How does a small protein hold on to a surface crowded with charges of both signs? That is the problem posed by our target, a FadR family transcriptional regulator. The site is largely helical, with arginines and acidic residues lying beside a few nonpolar ones, so a side chain that suits one neighbor may clash with the next.

Here is the target: MGKLMTQRSDRPSKRTGTKLHPIAETLQAANTGVAQAVVNRILDLVRTGMLRSGDRLPSERELIEILNISRPSLREAIRALSTLGVVDSRHGGGAYITSLDARTLLAPLDFFLSLTPSNLADVFESRRIIEIEIARKAAVNAGDADVEALNGMLVAHENVLADPVGFRILDAQFHGRLWHMSGNTVLDRIAYGLYNMGLDVRRRATEDIALIRRSLGEHKRIVRAVADHDAVGAAEAMSAHLDHIEESTRAMIESDVAALSRISALRR

And here is the starting binder, a nanobody: EVQLVESGGGLVQAGESLRLSCAASGSISDFYSVGWYRQPPGKQREGVAAISLAGFTIYAESVKGRFAISKANAKNTVYLQMNSLRPEDTAVYYCKVSTPPLDYWGQGTQVTVSS

Backbone model:
Amino acid sequence: MGKLMTQRSDRPSKRTGTKLHPIAETLQAANTGVAQAVVNRILDLVRTGMLRSGDRLPSERELIEILNISRPSLREAIRALSTLGVVDSRHGGGAYITSLDARTLLAPLDFFLSLTPSNLADVFESRRIIEIEIARKAAVNAGDADVEALNGMLVAHENVLADPVGFRILDAQFHGRLWHMSGNTVLDRIAYGLYNMGLDVRRRATEDIALIRRSLGEHKRIVRAVADHDAVGAAEAMSAHLDHIEESTRAMIESDVAALSRISALRR
Amino acid sequence: EVQLVESGGGLVQAGESLRLSCAASGSISDFYSVGWYRQPPGKQREGVAAISLAGFTIYAESVKGRFAISKANAKNTVYLQMNSLRPEDTAVYYCKVSTPPLDYWGQGTQVTVSS
């Protein structure tokens, strides 16, 4: 396919009279293409099953020879694969293919979602779509151990009604268990990212003791539906919970805006 | 304190349609979801459909494509349009309104679908 290197039409002849745009010169000068090609090739081998979880990669020396690349380019590729969670370098030498689980591979998603300016309505629309379906699946999938764990979390919530920090920890654990119970690791990871997008805005709501108490009652309704294997009821209970959180969060934002407006008027 | 009154039940032939209505009374300043449950003869109550404050609809797999839930907030009324009815849809249908943590239930209306 690429064996006719003698044409080398990618080697432009003398570029006399041709003015390259600065962006084109940057792309032409980039040497990271070699490292990216190695990354893509290793990812293809993983995708096709030629490299499997736990497999050891050939040594750096072997890979340099096999791939006919420089050591710095190989090291760049291995670092990129390590950052992606595909490869793990161990003490004593050698790089190994990781467990390739979705939790590890999707960890960067949290960061990318945190960079997006969030609109409260957009966040909650997205949360409803994802978490309502998760709740339905959790109700279908629930085993006795899951129900026991969820009930234990409800008891723990009763012990933190006047402890906003404790409540925030348990709230994250509660929702995290439901995401896991969906049986879909991609949904789990997406829900985690969406949950954290609005966390700063919701912090004030989670510090209101009255709202902490209402949230416990809402969690109880979700757990009851899940324990009863009531998929429609679990989805409904989660939807009502999310609508309550959105309304409470919006009310706090509106109160803050009103207070700032009064302060501005007084300074005049 | 919300009271719910269902209407629109009755006896119909398989393949026909019914529209259930649920009128809410009392003061509801805000409710986060409304839904329909049913209890078939000799079986446990099961969820049929729900609609959230934001208008997101939820359906049991057995009724998707045949049933449609809606609400008219100005009338304090919830509707369940039931099309292409089957004998297995025979049940007492209950309206539910949720203002977590509180739920309010109607008295139920009988729907009977003959083959």

Residues are numbered sequentially along each chain, not by an antibody convention. All the structures and binding effects are computed predictions, and they may be mistaken. We compare each mutant with the parent sequence, meaning the best design so far.

We begin with K96D in CDR3, where the binder's Lys96 sits near a like charge, the target's Arg221. This mutant is expected to be a much weaker binder, and we discard it. It cannot be placed on the target with confidence. Perhaps the aspartate trades one repulsion for another, since the target's Glu236 is also nearby.

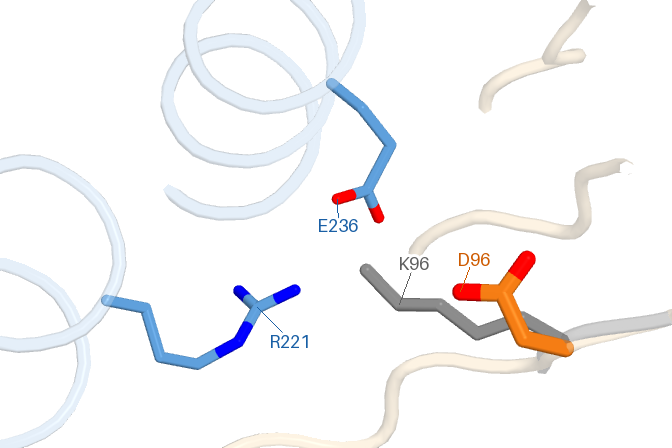
K96D laid onto the parent's pose, with the old side chain gray, the new one orange, and the target's Arg221 and Glu236 blue. Each close-up shows one of several predicted models, with close polar atoms joined by dashes; only those that persist from model to model count as bonds in the text.

In the same loop, P100N replaces a proline that rests against the target's Arg221. We expect a much stronger binder, and this becomes the parent sequence. Asn100 itself only grazes the target's Arg214. But the binder's Tyr32 leaves the target's His244 to pack against and hydrogen-bond with Arg221, while framework Tyr37 meets the target's Asp230. Removing the rigid proline may let the whole interface settle differently.

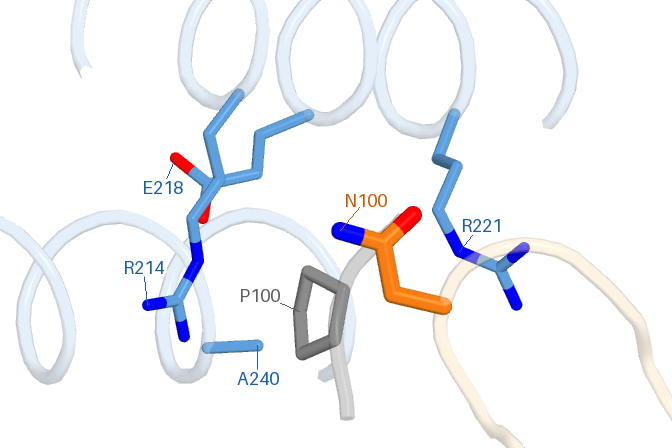
P100N with the target's Arg214, Glu218, Arg221 and Ala240.

S98E changes a CDR3 serine that now hydrogen-bonds to the target's Glu236. The prediction is a far weaker binder, with no reliable pose. Putting one carboxylate beside another is the likely trouble.

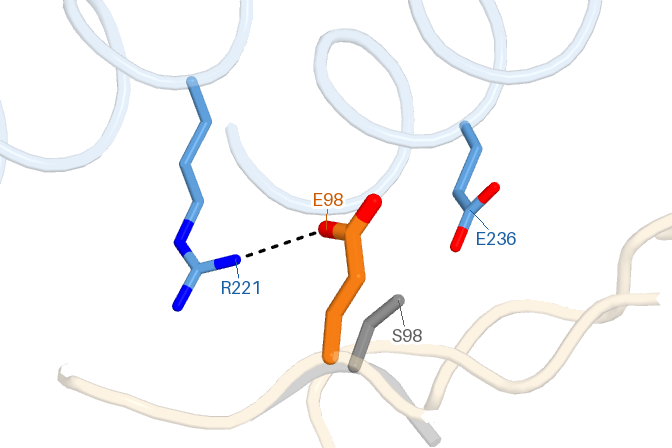
S98E with the target's Arg221 and Glu236.

Now to CDR2, with A50V/F56Y/I58G. On the target, Ala50 touches Glu236, Phe56 touches Ile132, and Ile58 covers Val232, Ala235 and Glu236. Together these mutations are expected to give a much weaker binder. No trustworthy pose emerges. Glycine would strip away nonpolar packing, but we cannot single out one mutation.

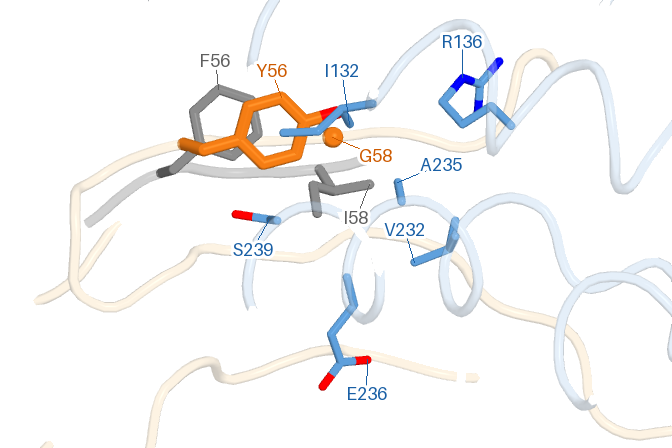
F56Y and I58G with the target's Ile132, Val232, Ala235 and Glu236.

I58V alone trims one carbon from that isoleucine over the target's Val232, Ala235 and Glu236. A weaker binder is expected, so the isoleucine stays. Valine retains only Ala235, and the binder's Ser98 loses its bond to Glu236. In this parent, the shorter side chain apparently cannot span the patch.

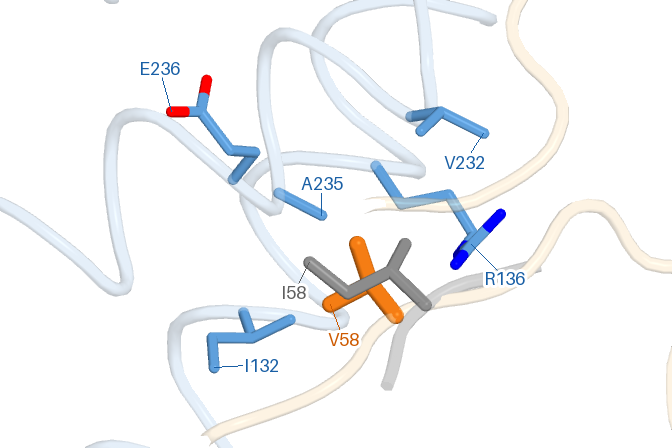
I58V with the target's Val232, Ala235 and Glu236.

In CDR1, S33N alters a serine that both packs against and hydrogen-bonds to the target's Glu236. The mutant is expected to be a far weaker binder. Asparagine keeps the packing without the bond, the binder's Ser98 also loses its bond to Glu236, and Tyr32 slips from the target's Arg221 back to His244. The amide may be too large for this spot.

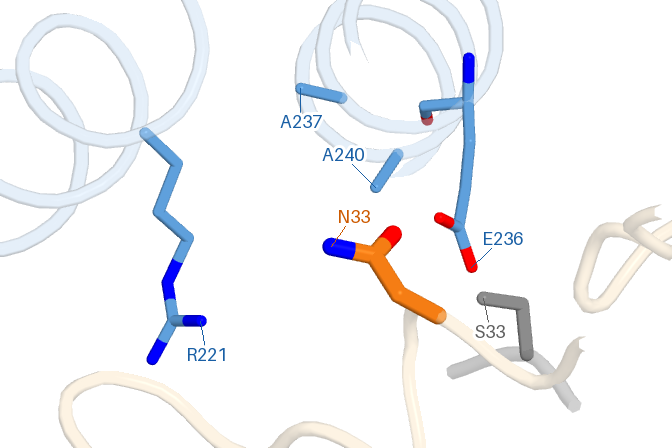
S33N with the target's Arg221, Glu236, Ala237 and Ala240.

Next door, Y32P removes the tyrosine that hydrogen-bonds to the target's Arg221 and lies against it, Glu236 and Ala240. Predicted binding is about the same, and we keep the parent sequence. Proline merely brushes Ala240. The binder's Asn100 gains packing on the target's Gly217, but its Ser98 loses the bond to Glu236, and its Thr99 and Asp103 lose their links to Arg221. The contacts do not explain why so much loss is tolerated.

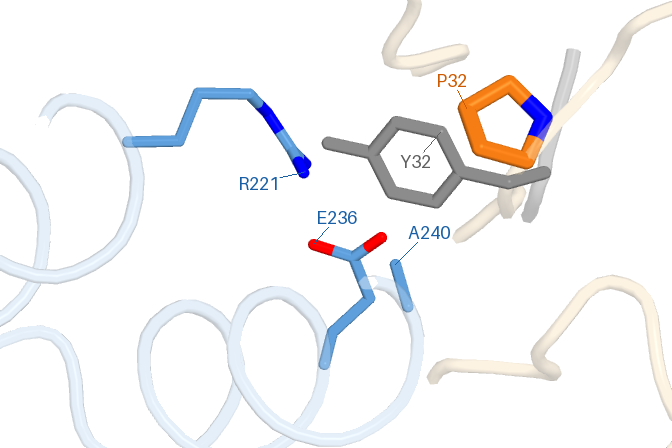
Y32P with the target's Arg221, Glu236 and Ala240.

S33T adds a methyl group to the serine bonded to the target's Glu236. Here we expect a much weaker binder. Threonine keeps the hydrogen bond and also touches the target's Ala240. However, the binder's Tyr32 abandons Arg221 for the target's Arg214, Asp243 and His244, and Tyr37 leaves Asp230. Even a little extra bulk seems to shift the fit.

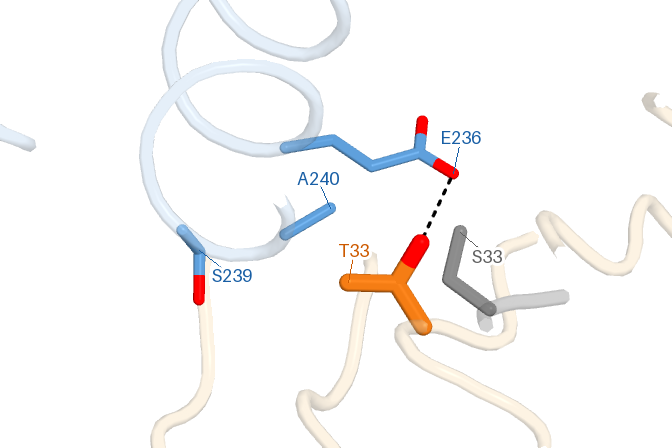
S33T with the target's Glu236, Ser239 and Ala240.

With A50Y, an aromatic ring replaces the small CDR2 side chain against the target's Glu236. A far weaker binder is predicted. Tyrosine reaches the target's Val232 as well as Glu236, but the binder's Tyr32 loses its hydrogen bond to the target's Arg221. The ring may wedge the surfaces out of alignment.

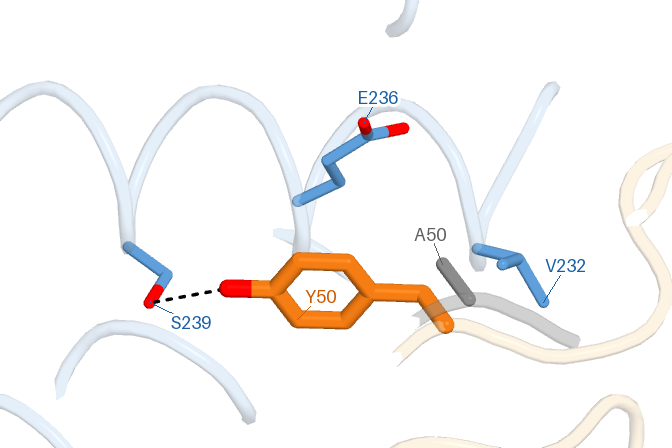
A50Y with the target's Val232, Glu236 and Ser239.

Y32V/Y59E/K96Y involves all three loops. Tyr32 contacts the target's Arg221, Glu236 and Ala240, the backbone of Tyr59 hydrogen-bonds to its Arg136, and Lys96 in this parent forms a salt bridge with Glu236. The combination is expected to be a much weaker binder. It has no dependable pose. Losing the lysine's charge could matter, though the effects cannot be separated.

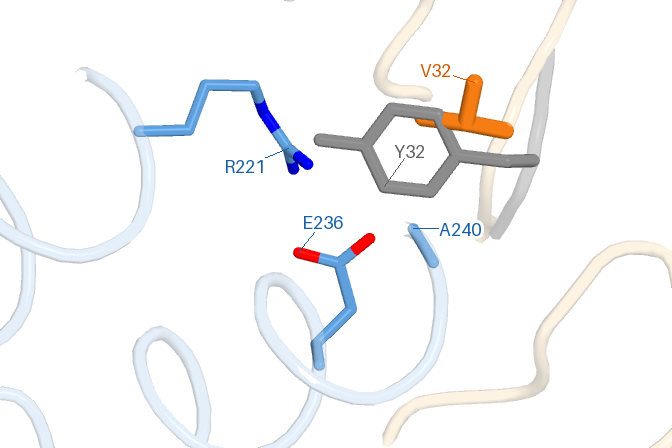
Y32V with the target's Arg221, Glu236 and Ala240.

S33R offers the target's Glu236 a positive charge in place of the serine's hydrogen bond. This mutant is expected to be a far weaker binder, and its placement is uncertain. Taken with asparagine and threonine, arginine suggests that size matters more here than complementary charge.

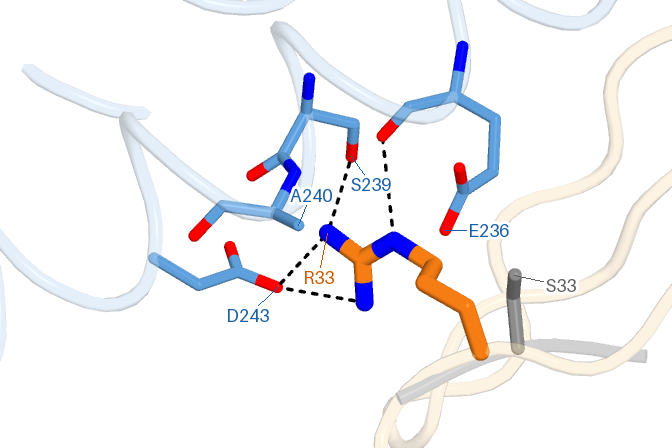
S33R with the target's Glu236, Ser239, Ala240 and Asp243.

A50R puts arginine where alanine rests on the target's Glu236. Again we expect a much weaker binder, and no convincing pose appears. As with tyrosine, there is probably too little room.

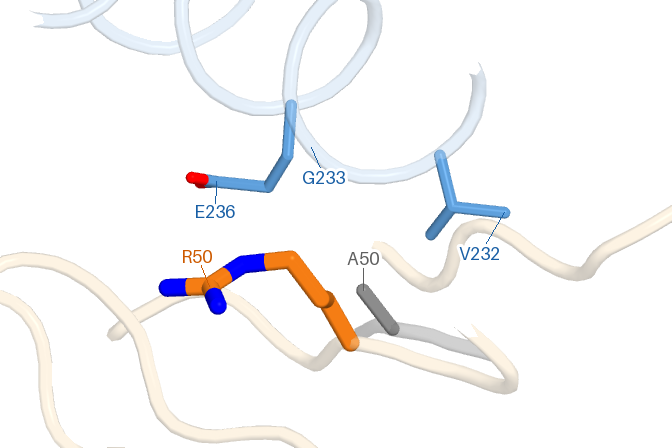
A50R with the target's Val232, Gly233 and Glu236.

Back in CDR3, L102G removes a side chain that only skims the target's Arg221. We expect neither a stronger nor a weaker binder, so the parent sequence stands. The glycine skims Arg221 too, suggesting that the leucine contributes little.

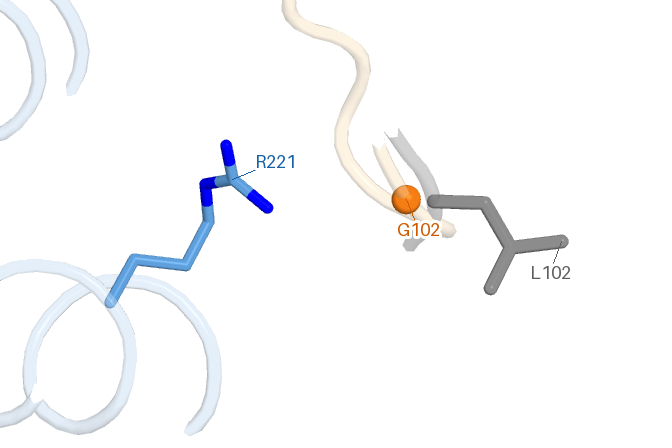
L102G with the target's Arg221.

F56R exchanges the CDR2 ring lying on the target's Ile132 for a long, charged side chain. The mutant is expected to be a stronger binder, and we carry it forward. Arg56 forms a salt bridge with the target's Asp243, hydrogen-bonds to its Ser239 and packs along its Arg128. The new polar contacts presumably outweigh both the lost nonpolar contact and the repulsion between the arginines.

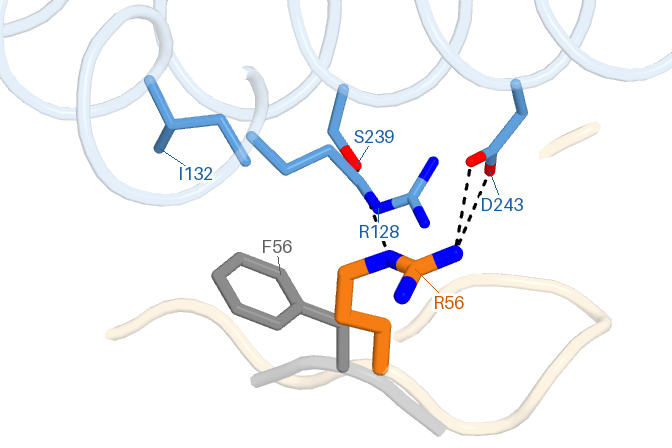
F56R with the target's Arg128, Ile132, Ser239 and Asp243.

On that background comes Y32P/I58V/P101E. Tyr32 contacts the target's Arg221, Glu236 and Ala240, Ile58 covers its Val232, Ala235 and Glu236, and Pro101 just grazes its Arg224. A stronger binder is expected, making this the new parent sequence. Glu101 forms a salt bridge with the target's Lys220 and a backbone hydrogen bond with Arg224. The binder's Thr99 gains a backbone bond to Arg224 too, Asn100 packs on the target's Gly217, and Lys96 pairs with the target's Asp230.

Meanwhile, the binder's Pro32 rests on Arg221, Ser33 loses its packing on Glu236, and this time Val58 covers the whole patch. Glu101 is a tempting explanation, since neither of the other mutations helped alone. But those were tested in a different parent, so the credit belongs to the combination.

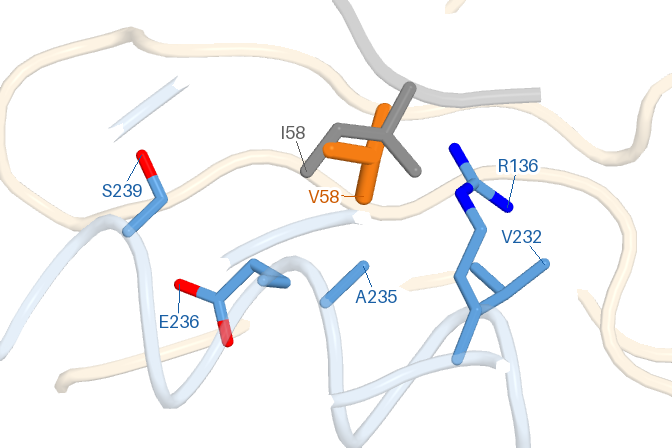
I58V with the target's Val232, Ala235 and Glu236.

Consider now R56Y/V58I/N100P. Arg56 pairs with the target's Asp243 beside Arg128, Val58 covers Val232, Ala235 and Glu236, and Asn100 touches Gly217 and makes a backbone bond to Arg224. This mutant is expected to be a much weaker binder, and we leave it behind. Tyr56 lies on the target's Ile132, Ile58 keeps the valine's contacts, and Pro100 barely reaches Gly217 and Arg221. The binder's Ser33 regains packing on Glu236, but Thr99 and Glu101 lose their backbone bonds to Arg224, and the salt bridges to Lys220 and Asp243 disappear. Proline may distort CDR3, though its effect is not isolated here.

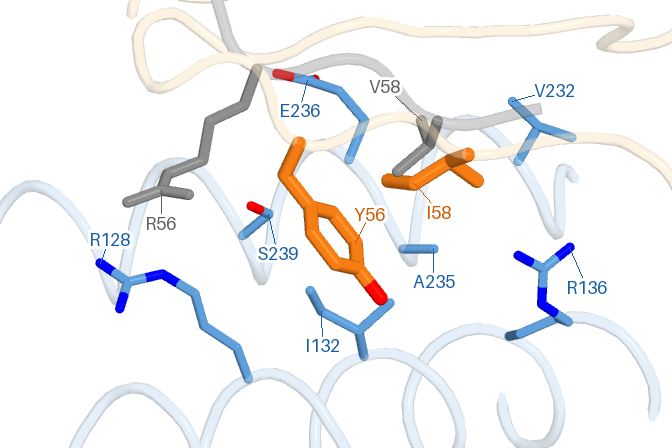
V58I and R56Y with the target's Arg128, Ile132, Val232, Ala235 and Glu236.

The best design overall therefore carries Y32P/F56R/I58V/P100N/P101E. Its interface is modelled with confidence, and it is expected to be a much stronger binder than the starting nanobody.

Its sequence is: EVQLVESGGGLVQAGESLRLSCAASGSISDFPSVGWYRQPPGKQREGVAAISLAGRTVYAESVKGRFAISKANAKNTVYLQMNSLRPEDTAVYYCKVSTNELDYWGQGTQVTVSS

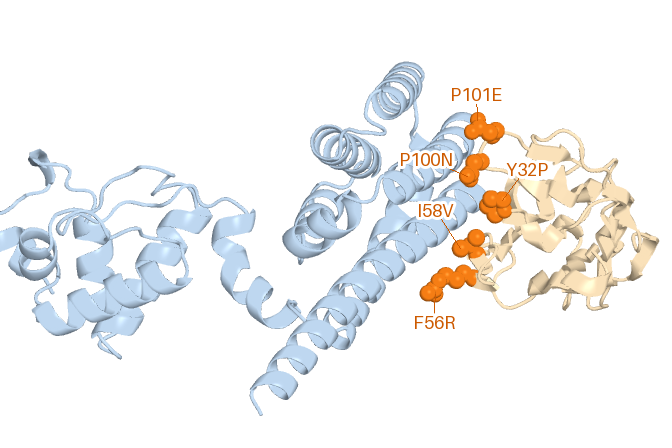
The final complex, with the target pale blue, the binder pale orange, and side chains that differ from the start as orange spheres.

So what does this target want? Around its Glu236, the predictions favor small binder side chains: serine at 33 for a hydrogen bond, and alanine at 50 for close packing. They favor a branched nonpolar residue at 58 over the target's Val232 and Ala235, with isoleucine or valine depending on context, and arginine at 56 to reach its Asp243. The backbone of the binder's Tyr59 holds the target's Arg136, and framework Tyr37 meets its Asp230.

In CDR3, the predictions favor asparagine over proline at 100. The best design also pairs Lys96 with the target's Asp230, Glu101 with its Lys220, and Asp103 with its Arg224, which takes backbone bonds from the loop as well. Binder positions 32 and 102 look more forgiving. What the predictions disfavor is an acidic side chain at 96 or 98, and added bulk at 33 or 50, even when it brings a complementary charge.